User: I'm trying to learn what a nanobody needs in order to bind an arginase family protein from Archaea. The site is a chemical puzzle: helices and loops crowded with arginines and lysines, acidic residues among them, and small greasy patches in between. A binder has to satisfy charge without burying it badly, and still find something to pack against. Here are the two chains, each numbered sequentially from its first residue.

Target: MQIIRVRLVSSEETKGCEKAPVEIIRKLKSIEGNEKRKLLEFGRMNLEEIHVDLKKKEEANYLVFKNSQEIFEKNFKSFFIGGDHSISYSILKAFNKVEKVPLLVIFDAHVDCISCDKLEERGWLRKLVEEGFSEKRVILISSRNFIEEEISFLKKLGIRVFGPDVLQEDLEGVCDLVMERARLSTGFYISIDIDCVDPAHAPGSVYLEPGGLSSRDLIYLIKRLSLLENFRGADIVNINPDKDVNEMTVKLGAKLLSEML
Starting nanobody: QVQLQESGGGLVQAGGSLRLSCAASGSSFTPHAMGWYRQAPGKQREFVAISVRTVTDYAGSVKGRFTISRDNAKNTVYLQMNSLEPEDTAVYYCNVNVQGRLYWGQGTQVTVSA

Predicted starting complex, target first:
């Protein structure tokens, strides 16, 4: 079981998220068991960091890509703590090279499909797909804030989005659908932008988008998905400790990680 | 033991339509999920459509052309396939989830000629 810190941010809006891995690990150390009654032996967890220089972003992204490829080749389950969502571009580019029939499940208030010349946290998914990650193998959950450019891109490619209305109407049904899709992959990966959760439950989010998931609903979804035998890992991104309230969001990050271990 | 009986496949010209059906028997429980998958020669089986409770989902390549529906009283799922294209040629498999176990049908051939 690998836990990897990736202290990388791509924009001024996400500055501070590079502090999250240390804070989340600190809270994880105090969690002895999860809701599945699995004892979490923190001292037996393999903790690593992909060391990057924030002043050299192209080199940093390359290091994230190369190290992630080695990690996926050597480990069946790997968990990455960001950083902002730009880290998922390099991680998922590596995953795509290692996994024959991948599925990417994204929890995000946004869809991160802005067209960008440089890799940015609001454009990482578009860049990934345009460079060869199959749009047929992407599922977005809880997305609720879009710009016209992103709507056009999603419709053109037919990328699946389960928005708030269907989640409210039938959370269990959406979970079951995503699990059925995941069973047919050779391996699937979960990317969690904490802003998929309502700001009332995750105030330390970079973007405060009203009408998100409760922490309970997110925990329900990731617990069920993580039970599948072909679950290859996850990331947790966009937690900003500098914007947090009473460590509520850092604690949620640690809790989510503990339920997937 | 759950048994699945698929029907409705065949040969059709491009632009045509077919309706597939699949009846699930051998269980007193209504299937939780019912769906369609397909496999072209030399390719992996791929997702087409699924119906779970009140939620449906489609592969992007068939969205807008295919419609999944179900009749829970008959434990039967349907796939209405319109505007068929030669790349839709495949063996179509029914899939059901009953009490957490996945069951597969034997498949029905769909061939779309240019």
């Amino acid at each position: 079981m690998q836990i990897i810190r990736v202290r990388l941010v791509s924009s001024e809006e996400t500055k501070g998220c590079e502090k999250a891995p240390v804070e989340i690990i600190r809270k994880l150390k105090s969690i002895e068991g999860n809701e599945k009654r699995k004892l979490l032996e923190f001292g037996r967890m393999n903790l690593e960091e992909i060391h990057v220089d924030l002043k050299k972003k192209e080199e940093a992204n390359y290091l994230v890509f190369k190290n992630s490829q080695e990690i996926f080749e050597k480990n069946f389950k790997s968990f990455f703590i960001g950083g902002d969502h730009s880290i998922s571009y390099s991680i998922l580019k590596a995953f795509n090279k290692v996994e024959k029939v991948p599925l990417l499940v994204i929890f995000d208030a946004h869809v991160d499909c802005i067209s960008c010349d440089k890799l940015e946290e609001r454009g990482w998914l578009r860049k990934l797909v345009e460079e060869g990650f199959s749009e047929k193998r992407v599922i977005l959950i809880s997305s609720r804030n879009f710009i016209e450019e992103e709507i056009s891109f999603l419709k053109k490619l037919g990328i699946r989005v389960f928005g708030p209305d269907v989640l409210q109407e039938d959370l269990e049904g959406v979970c079951d659908l995503v699990m059925e899709r995941a069973r047919l992959s050779t391996g699937f990966y979960i990317s969690i932008d904490i802003d998929c959760v309502d700001p009332a439950h995750a105030p330390g989010s970079v973007y405060l988008e009203p009408g998100g998931l409760s922490s309970r609903d997110l925990i329900y979804l990731i617990k069920r998905l993580s039970l599948l035998e072909n679950f290859r890992g996850a990331d947790i991104v966009n937690i900003n400790p500098d914007k947090d309230v009473n460590e509520m969001t850092v604690k949620l990050g640690a809790k989510l990680l503990s339920e997937m271990l | 033991q759950v048994q699945l009986q698929e029907s409705g496949g065949g040969l059709v010209q491009a632009g045509g339509s077919l309706r597939l059906s699949c009846a699930a028997s051998g269980s007193s429980f209504t299937p939780h999920a019912m769906g369609w998958y397909r496999q072209a020669p030399g390719k992996q089986r791929e997702f087409v459509a699924i119906s779970v409770r009140t939620v449906t989902d489609y592969a992007g390549s068939v969205k807008g052309r295919f419609t999944i529906s179900r009749d829970n009283a008959k434990n039967t799922v349907y796939l209405q396939m319109n505007s068929l294209e030669p790349e839709d040629t495949a063996v179509y498999y029914c899939n059901v989830n009953v009490q957490g176990r996945l069951y597969w049908g034997q498949g029905t051939q769909v061939t779309v000629s240019a």

Advisor: One caution first. Structures and outcomes alike are computed by a prediction model; nobody has measured binding here. Each trial is compared with the parent sequence, meaning the best design so far.

User: Start with CDR2. What does V52Y do, swapping a small aliphatic side chain for a large aromatic one?

Advisor: V52Y is predicted to be harmful, so the starting design stays the parent sequence. The model finds no dependable placement for the binder with either V52 or Y52, so contacts can't explain the drop.

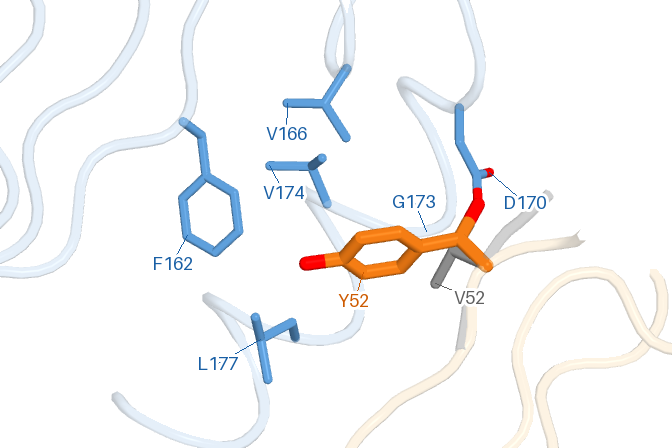
V52Y in trial 1, with the old side chain gray, the new one orange, and target residues including F162, V166 and L177 blue. In every panel, a dashed line is a polar contact in that particular model; only those that persist from model to model count as bonds in the text.

User: In CDR1, F29S trades a large hydrophobic ring for a small polar group. How does it fare?

Advisor: It is predicted to bind worse, and F29 is kept. Again neither version has a trustworthy pose, so the cause stays open.

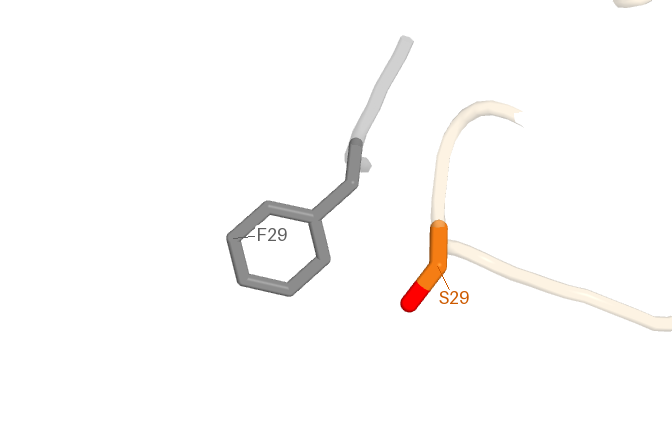
F29S in trial 2, with no target residue close enough to be drawn.

User: Now four mutations together: F29S and H32Q in CDR1, I50L in CDR2 and L102S in CDR3.

Advisor: Predicted affinity rises sharply, and all four are carried forward. The binder now has a confident pose. Q32 hydrogen-bonds to the target's D176, and L50 packs against L177 and R181, while S29 and S102 make no steady contact with the target. Leucine plausibly suits the greasy part of this surface, but the trial can't say which mutation matters most.

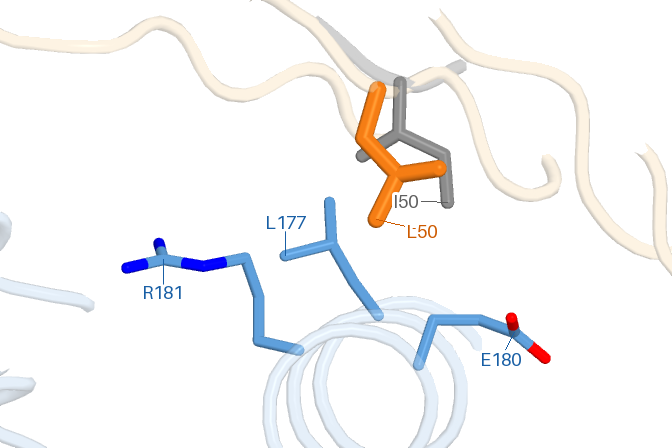
I50L in trial 3, beside target residues L177, E180 and R181.

User: Back to position 52, with V52A this time. It shortens the side chain.

Advisor: V52A is predicted to be helpful and joins the parent sequence. V52 packed on the target's D176 and L177; A52 keeps both and adds G173. A likely reason is size: the smaller side chain lets the surfaces sit close.

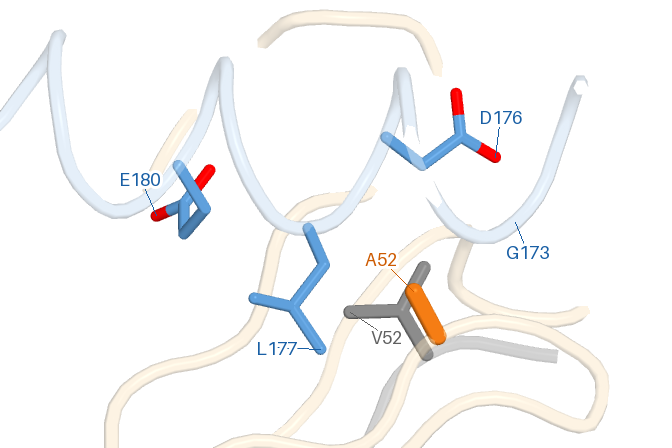
V52A in trial 4, near target residues G173, D176, L177 and E180.

User: What about larger side chains at three places: L50Y and A52M in CDR2, with N95M in CDR3?

Advisor: The trio is computed to be strongly unfavorable and is dropped. In the parent sequence, L50 packs on L177, E180 and R181, A52 sits against G173, D176 and L177, and N95 only grazes E180 and L184. With the mutations, the confident pose disappears. Added bulk in a close-fitting region may be to blame, though the three aren't separated.

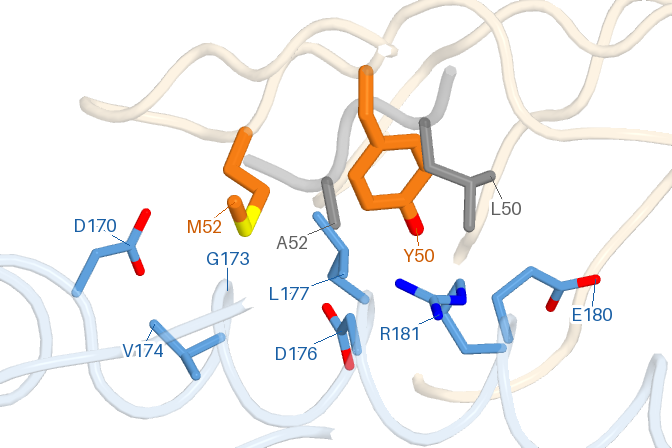
L50Y and A52M in trial 5, near target residues including G173, L177 and R181.

User: Then gentler changes: L50I and A52V in CDR2, N97Q and S102N in CDR3.

Advisor: Together they are predicted to impair binding badly, so none is kept. The parent's L50 and A52 contacts can no longer be placed with confidence, nor can the hydrogen bond from N97 to the target's E180. S102 had only slight contacts to lose. Even modest reshaping seems poorly tolerated, but no single mutation can be blamed.

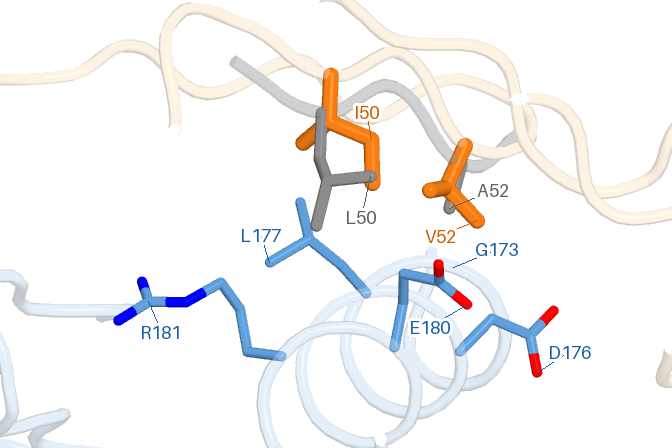
L50I and A52V in trial 6, near target residues G173, D176, L177, E180 and R181.

User: Next, three in CDR2: L50I, T54F and D57E. The last keeps its negative charge but lengthens the side chain.

Advisor: This set is predicted to bind far worse, and the parent sequence stands. There, T54 hydrogen-bonds to the target's D170 through both its backbone and its side chain. D57 forms salt bridges with R160 and R181 and packs on F162 and L177. No reliable pose remains afterwards. F54 can't replace the side-chain hydrogen bond, which may contribute, but the effects are entangled.

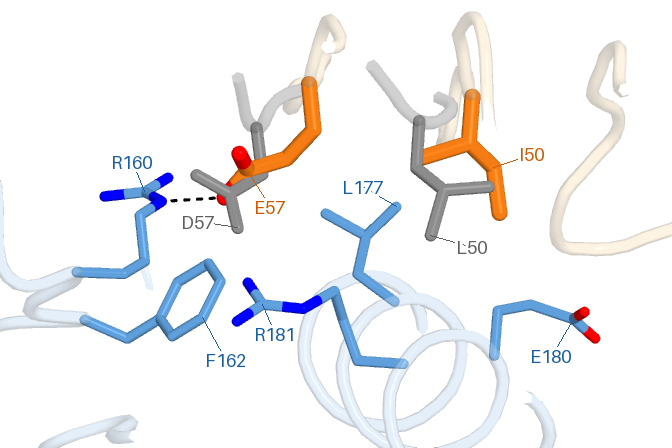
L50I and D57E in trial 7, near target residues R160, F162, L177, E180 and R181.

User: In CDR3, N97P replaces a polar side chain with a rigid, nonpolar one.

Advisor: N97P is predicted to be harmful, so N97 stays. P97 still touches E180 but loses the hydrogen bond, and neighboring A33 of the binder loses its packing on E180 as well. The likely reason is that proline's side chain has no polar group to offer this acid.

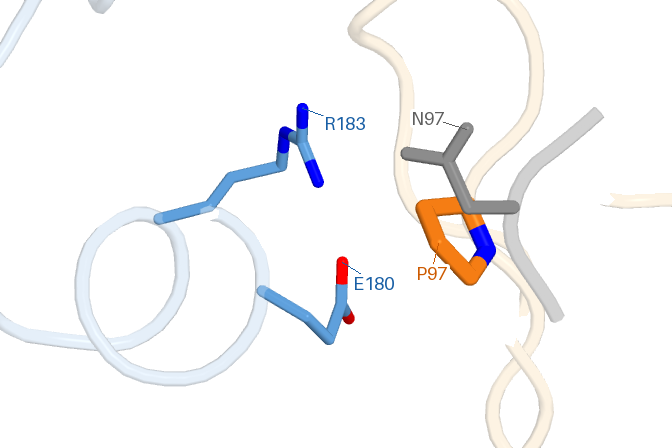
N97P in trial 8, beside target residues E180 and R183.

User: And Q32Y in CDR1, which puts a bulky aromatic in place of a flexible amide?

Advisor: Predicted affinity falls steeply; Q32 is retained. Q32 lies lightly against the target's D176 and R224, whereas Y32 touches only D176, and just as lightly. The larger ring may fit less well, but so small a contact change doesn't fully explain so large a loss.

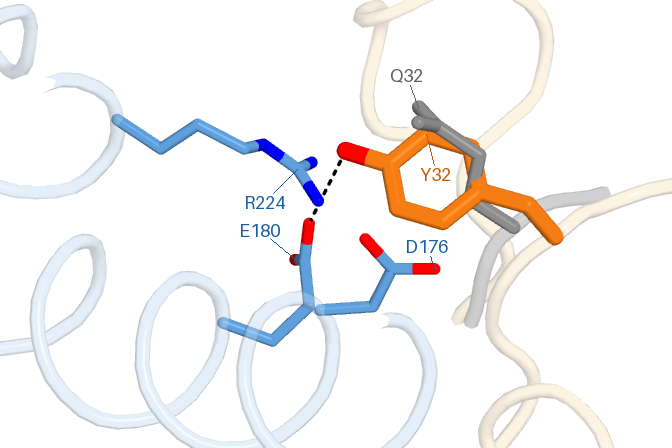
Q32Y in trial 9, near target residues D176, E180 and R224.

User: Suppose Q32Y comes with T56E in CDR2 and N97Y in CDR3.

Advisor: The combination is computed to be highly unfavorable, and the parent sequence is unchanged. Position 56 keeps its backbone hydrogen bond to the target's R160. Y97 gives up E180 and instead hydrogen-bonds to and packs on R183. Since Q32Y alone is already predicted to be very harmful, it may account for much of this result; the other two remain unresolved.

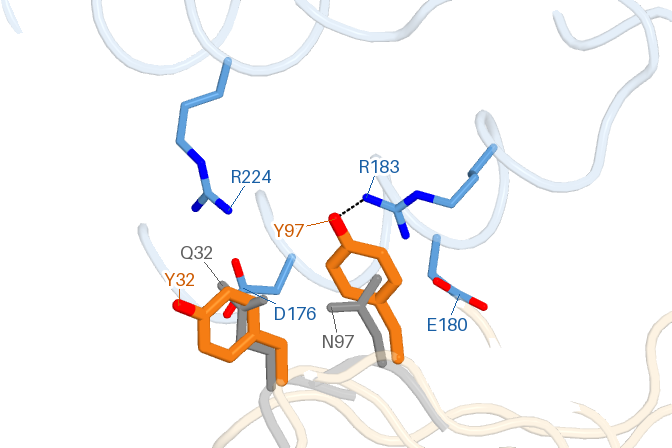
Q32Y and N97Y in trial 10, near target residues D176, E180, R183 and R224.

User: Another trio: R53G and Y58T in CDR2, plus N97H in CDR3. R53G removes a charged side chain altogether.

Advisor: This set is predicted to improve binding, and all three are carried forward. That is surprising on contacts alone: R53 had salt bridges with the target's D170 and E172, while G53 barely reaches D170. Position 58 has no steady contact either way. H97 shifts the hydrogen bond from E180 to R183 and packs there. The gain may come from H97, from relief at position 53, or from the combination; the trial doesn't tell.

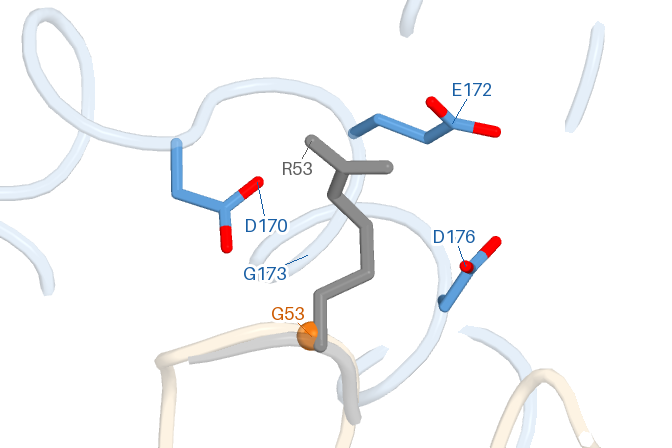
R53G in trial 11, near target residues D170, E172, G173 and D176.

User: Staying in CDR2, try G53V, T56S and D57L, which replaces an acid with a hydrophobe.

Advisor: They are predicted to bind much worse as a group and are rejected. The parent's D57 bridges R160 and R181 on the target, and T56 makes a backbone hydrogen bond to R160; the new version has no confident pose. Losing a negative charge between two arginines is a plausible cause, though G53V and T56S aren't ruled out.

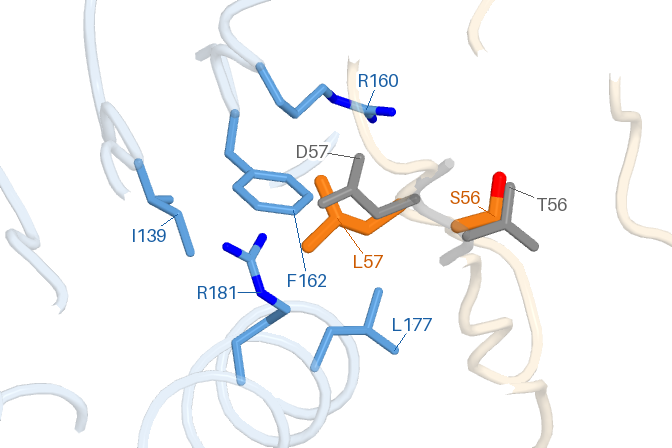
T56S and D57L in trial 12, near target residues including R160, F162 and R181.

User: S102R in CDR3 would add a long positive side chain. Does it find an acid?

Advisor: It does, yet the mutation is predicted to be very harmful, and S102 stays. R102 forms a salt bridge with the target's E180 and packs on R183 and L184, where S102 had only light contacts. Meanwhile H97 switches its hydrogen bond from R183 to E180. Perhaps a bulky positive group is a poor neighbor for R183, and the new salt bridge doesn't make up for it.

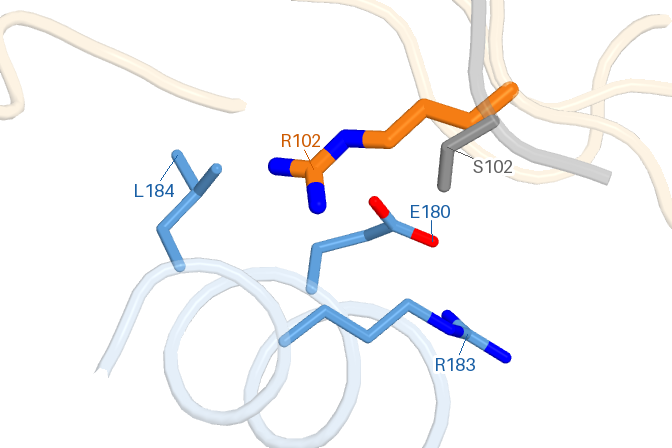
S102R in trial 13, beside target residues E180, R183 and L184.

User: N95G, also in CDR3, strips a side chain away.

Advisor: N95G is computed to be favorable and enters the parent sequence. N95 only brushed E180 and L184; G95 has no steady contact, and the binder's W104 stops packing on L184. The contacts show losses only, so they don't explain the gain.

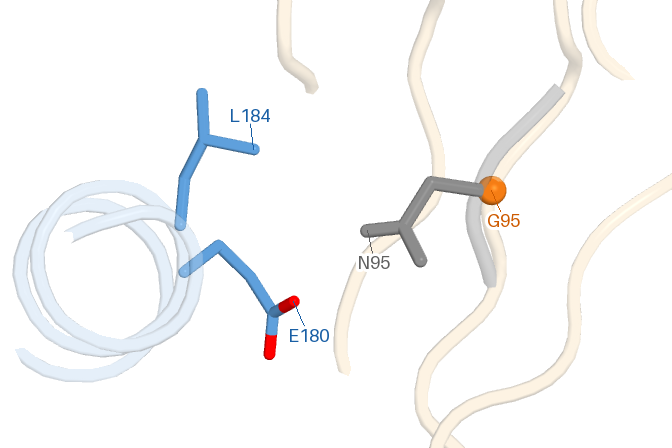
N95G in trial 14, beside target residues E180 and L184.

User: Return to CDR1 with Q32R, a positive side chain near the target's acids.

Advisor: It is predicted to impair binding, so Q32 remains. R32 gains salt bridges with E172 and D176, but it also comes close to R224, another positive charge. That repulsion may offset the gains.

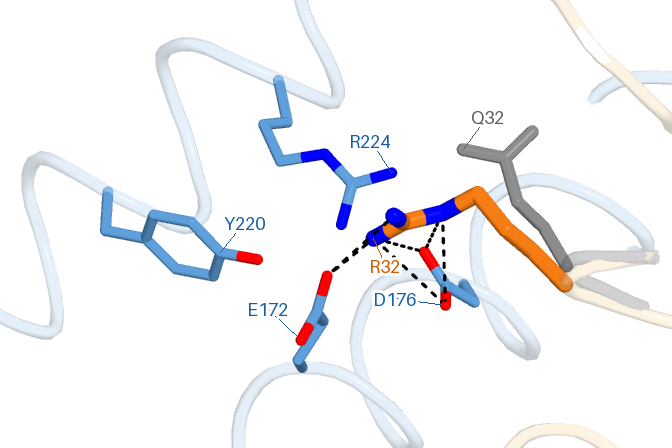
Q32R in trial 15, near target residues E172, D176, Y220 and R224.

User: H97D in CDR3 puts a negative charge beside R183. What happens?

Advisor: Predicted affinity drops a long way, and H97 is kept. H97 packs on E180 and R183 and hydrogen-bonds to R183. D97 does form a salt bridge with R183, but it also sits near E180, so repulsion between the two acids is the likely penalty.

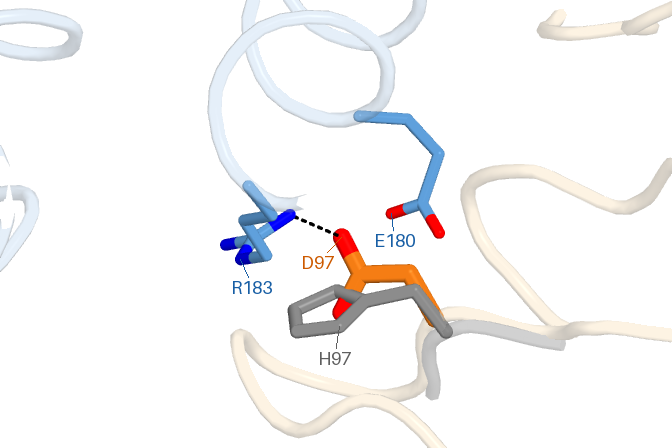
H97D in trial 16, beside target residues E180 and R183.

User: And V55Y in CDR2, a much larger side chain in place of valine?

Advisor: V55Y is predicted to be severely harmful, and V55 stays. V55 packs among the target's F162, V166, D170, G173, V174 and L177. With Y55 the confident pose is lost, probably because the ring is too big for that snug hydrophobic spot.

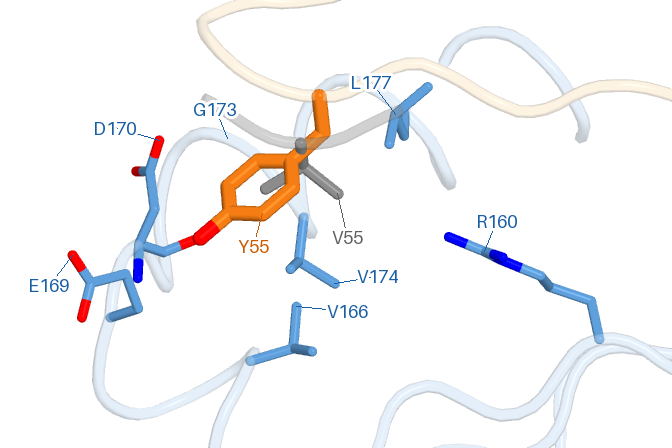
V55Y in trial 17, near target residues including V166, G173, V174 and L177.

User: Which design comes out on top?

Advisor: The parent sequence that took in N95G, which is predicted to bind far better than the starting nanobody and has a confident interface.

Final nanobody: QVQLQESGGGLVQAGGSLRLSCAASGSSSTPQAMGWYRQAPGKQREFVALSAGTVTDTAGSVKGRFTISRDNAKNTVYLQMNSLEPEDTAVYYCGVHVQGRSYWGQGTQVTVSA

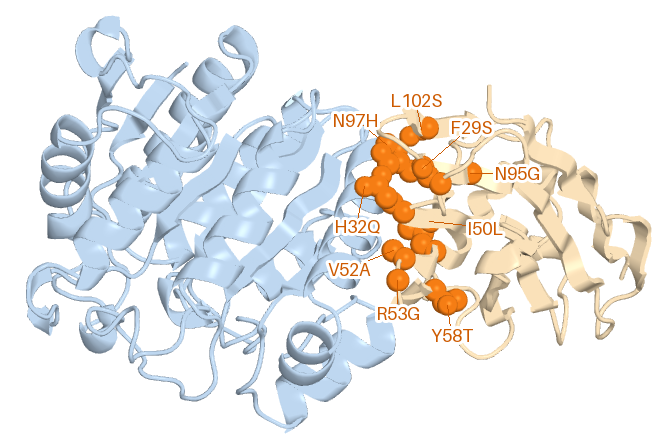
The whole final complex, with the target pale blue, the binder pale orange, and side chains that differ from the start shown as orange spheres.

User: So what does this target want from a binder?

Advisor: The predictions favor a compact CDR2 at the center. Position 55 wants a modest hydrophobe: V55 fills a greasy spot that tyrosine doesn't suit. Position 52 favors alanine, which beats valine when tested alone. L50 packs well on L177 and R181, but its replacements were only tried in groups, so the preference for leucine is tentative.

Around that core, polar groups meet the target's charges. D57 bridges R160 and R181, and T54 hydrogen-bonds to D170; both look worth keeping, though neither was tested alone. In CDR3, position 97 favors a side chain that can hydrogen-bond without carrying a negative charge near E180. Histidine is the current choice, but it arrived alongside other mutations. Q32 is preferred over tyrosine and arginine, and glycine over asparagine at 95.

At the edges, Q44 hydrogen-bonds to R137 and E46 bridges K136; these framework contacts were never varied.

What to avoid is bulk in the tight parts of CDR2, and charge added for the sake of one salt bridge. R32, R102 and D97 each gain such a bridge, yet each is predicted to bind worse, with a like charge nearby. On this mixed surface, check every neighbor of a new charge, not just its partner.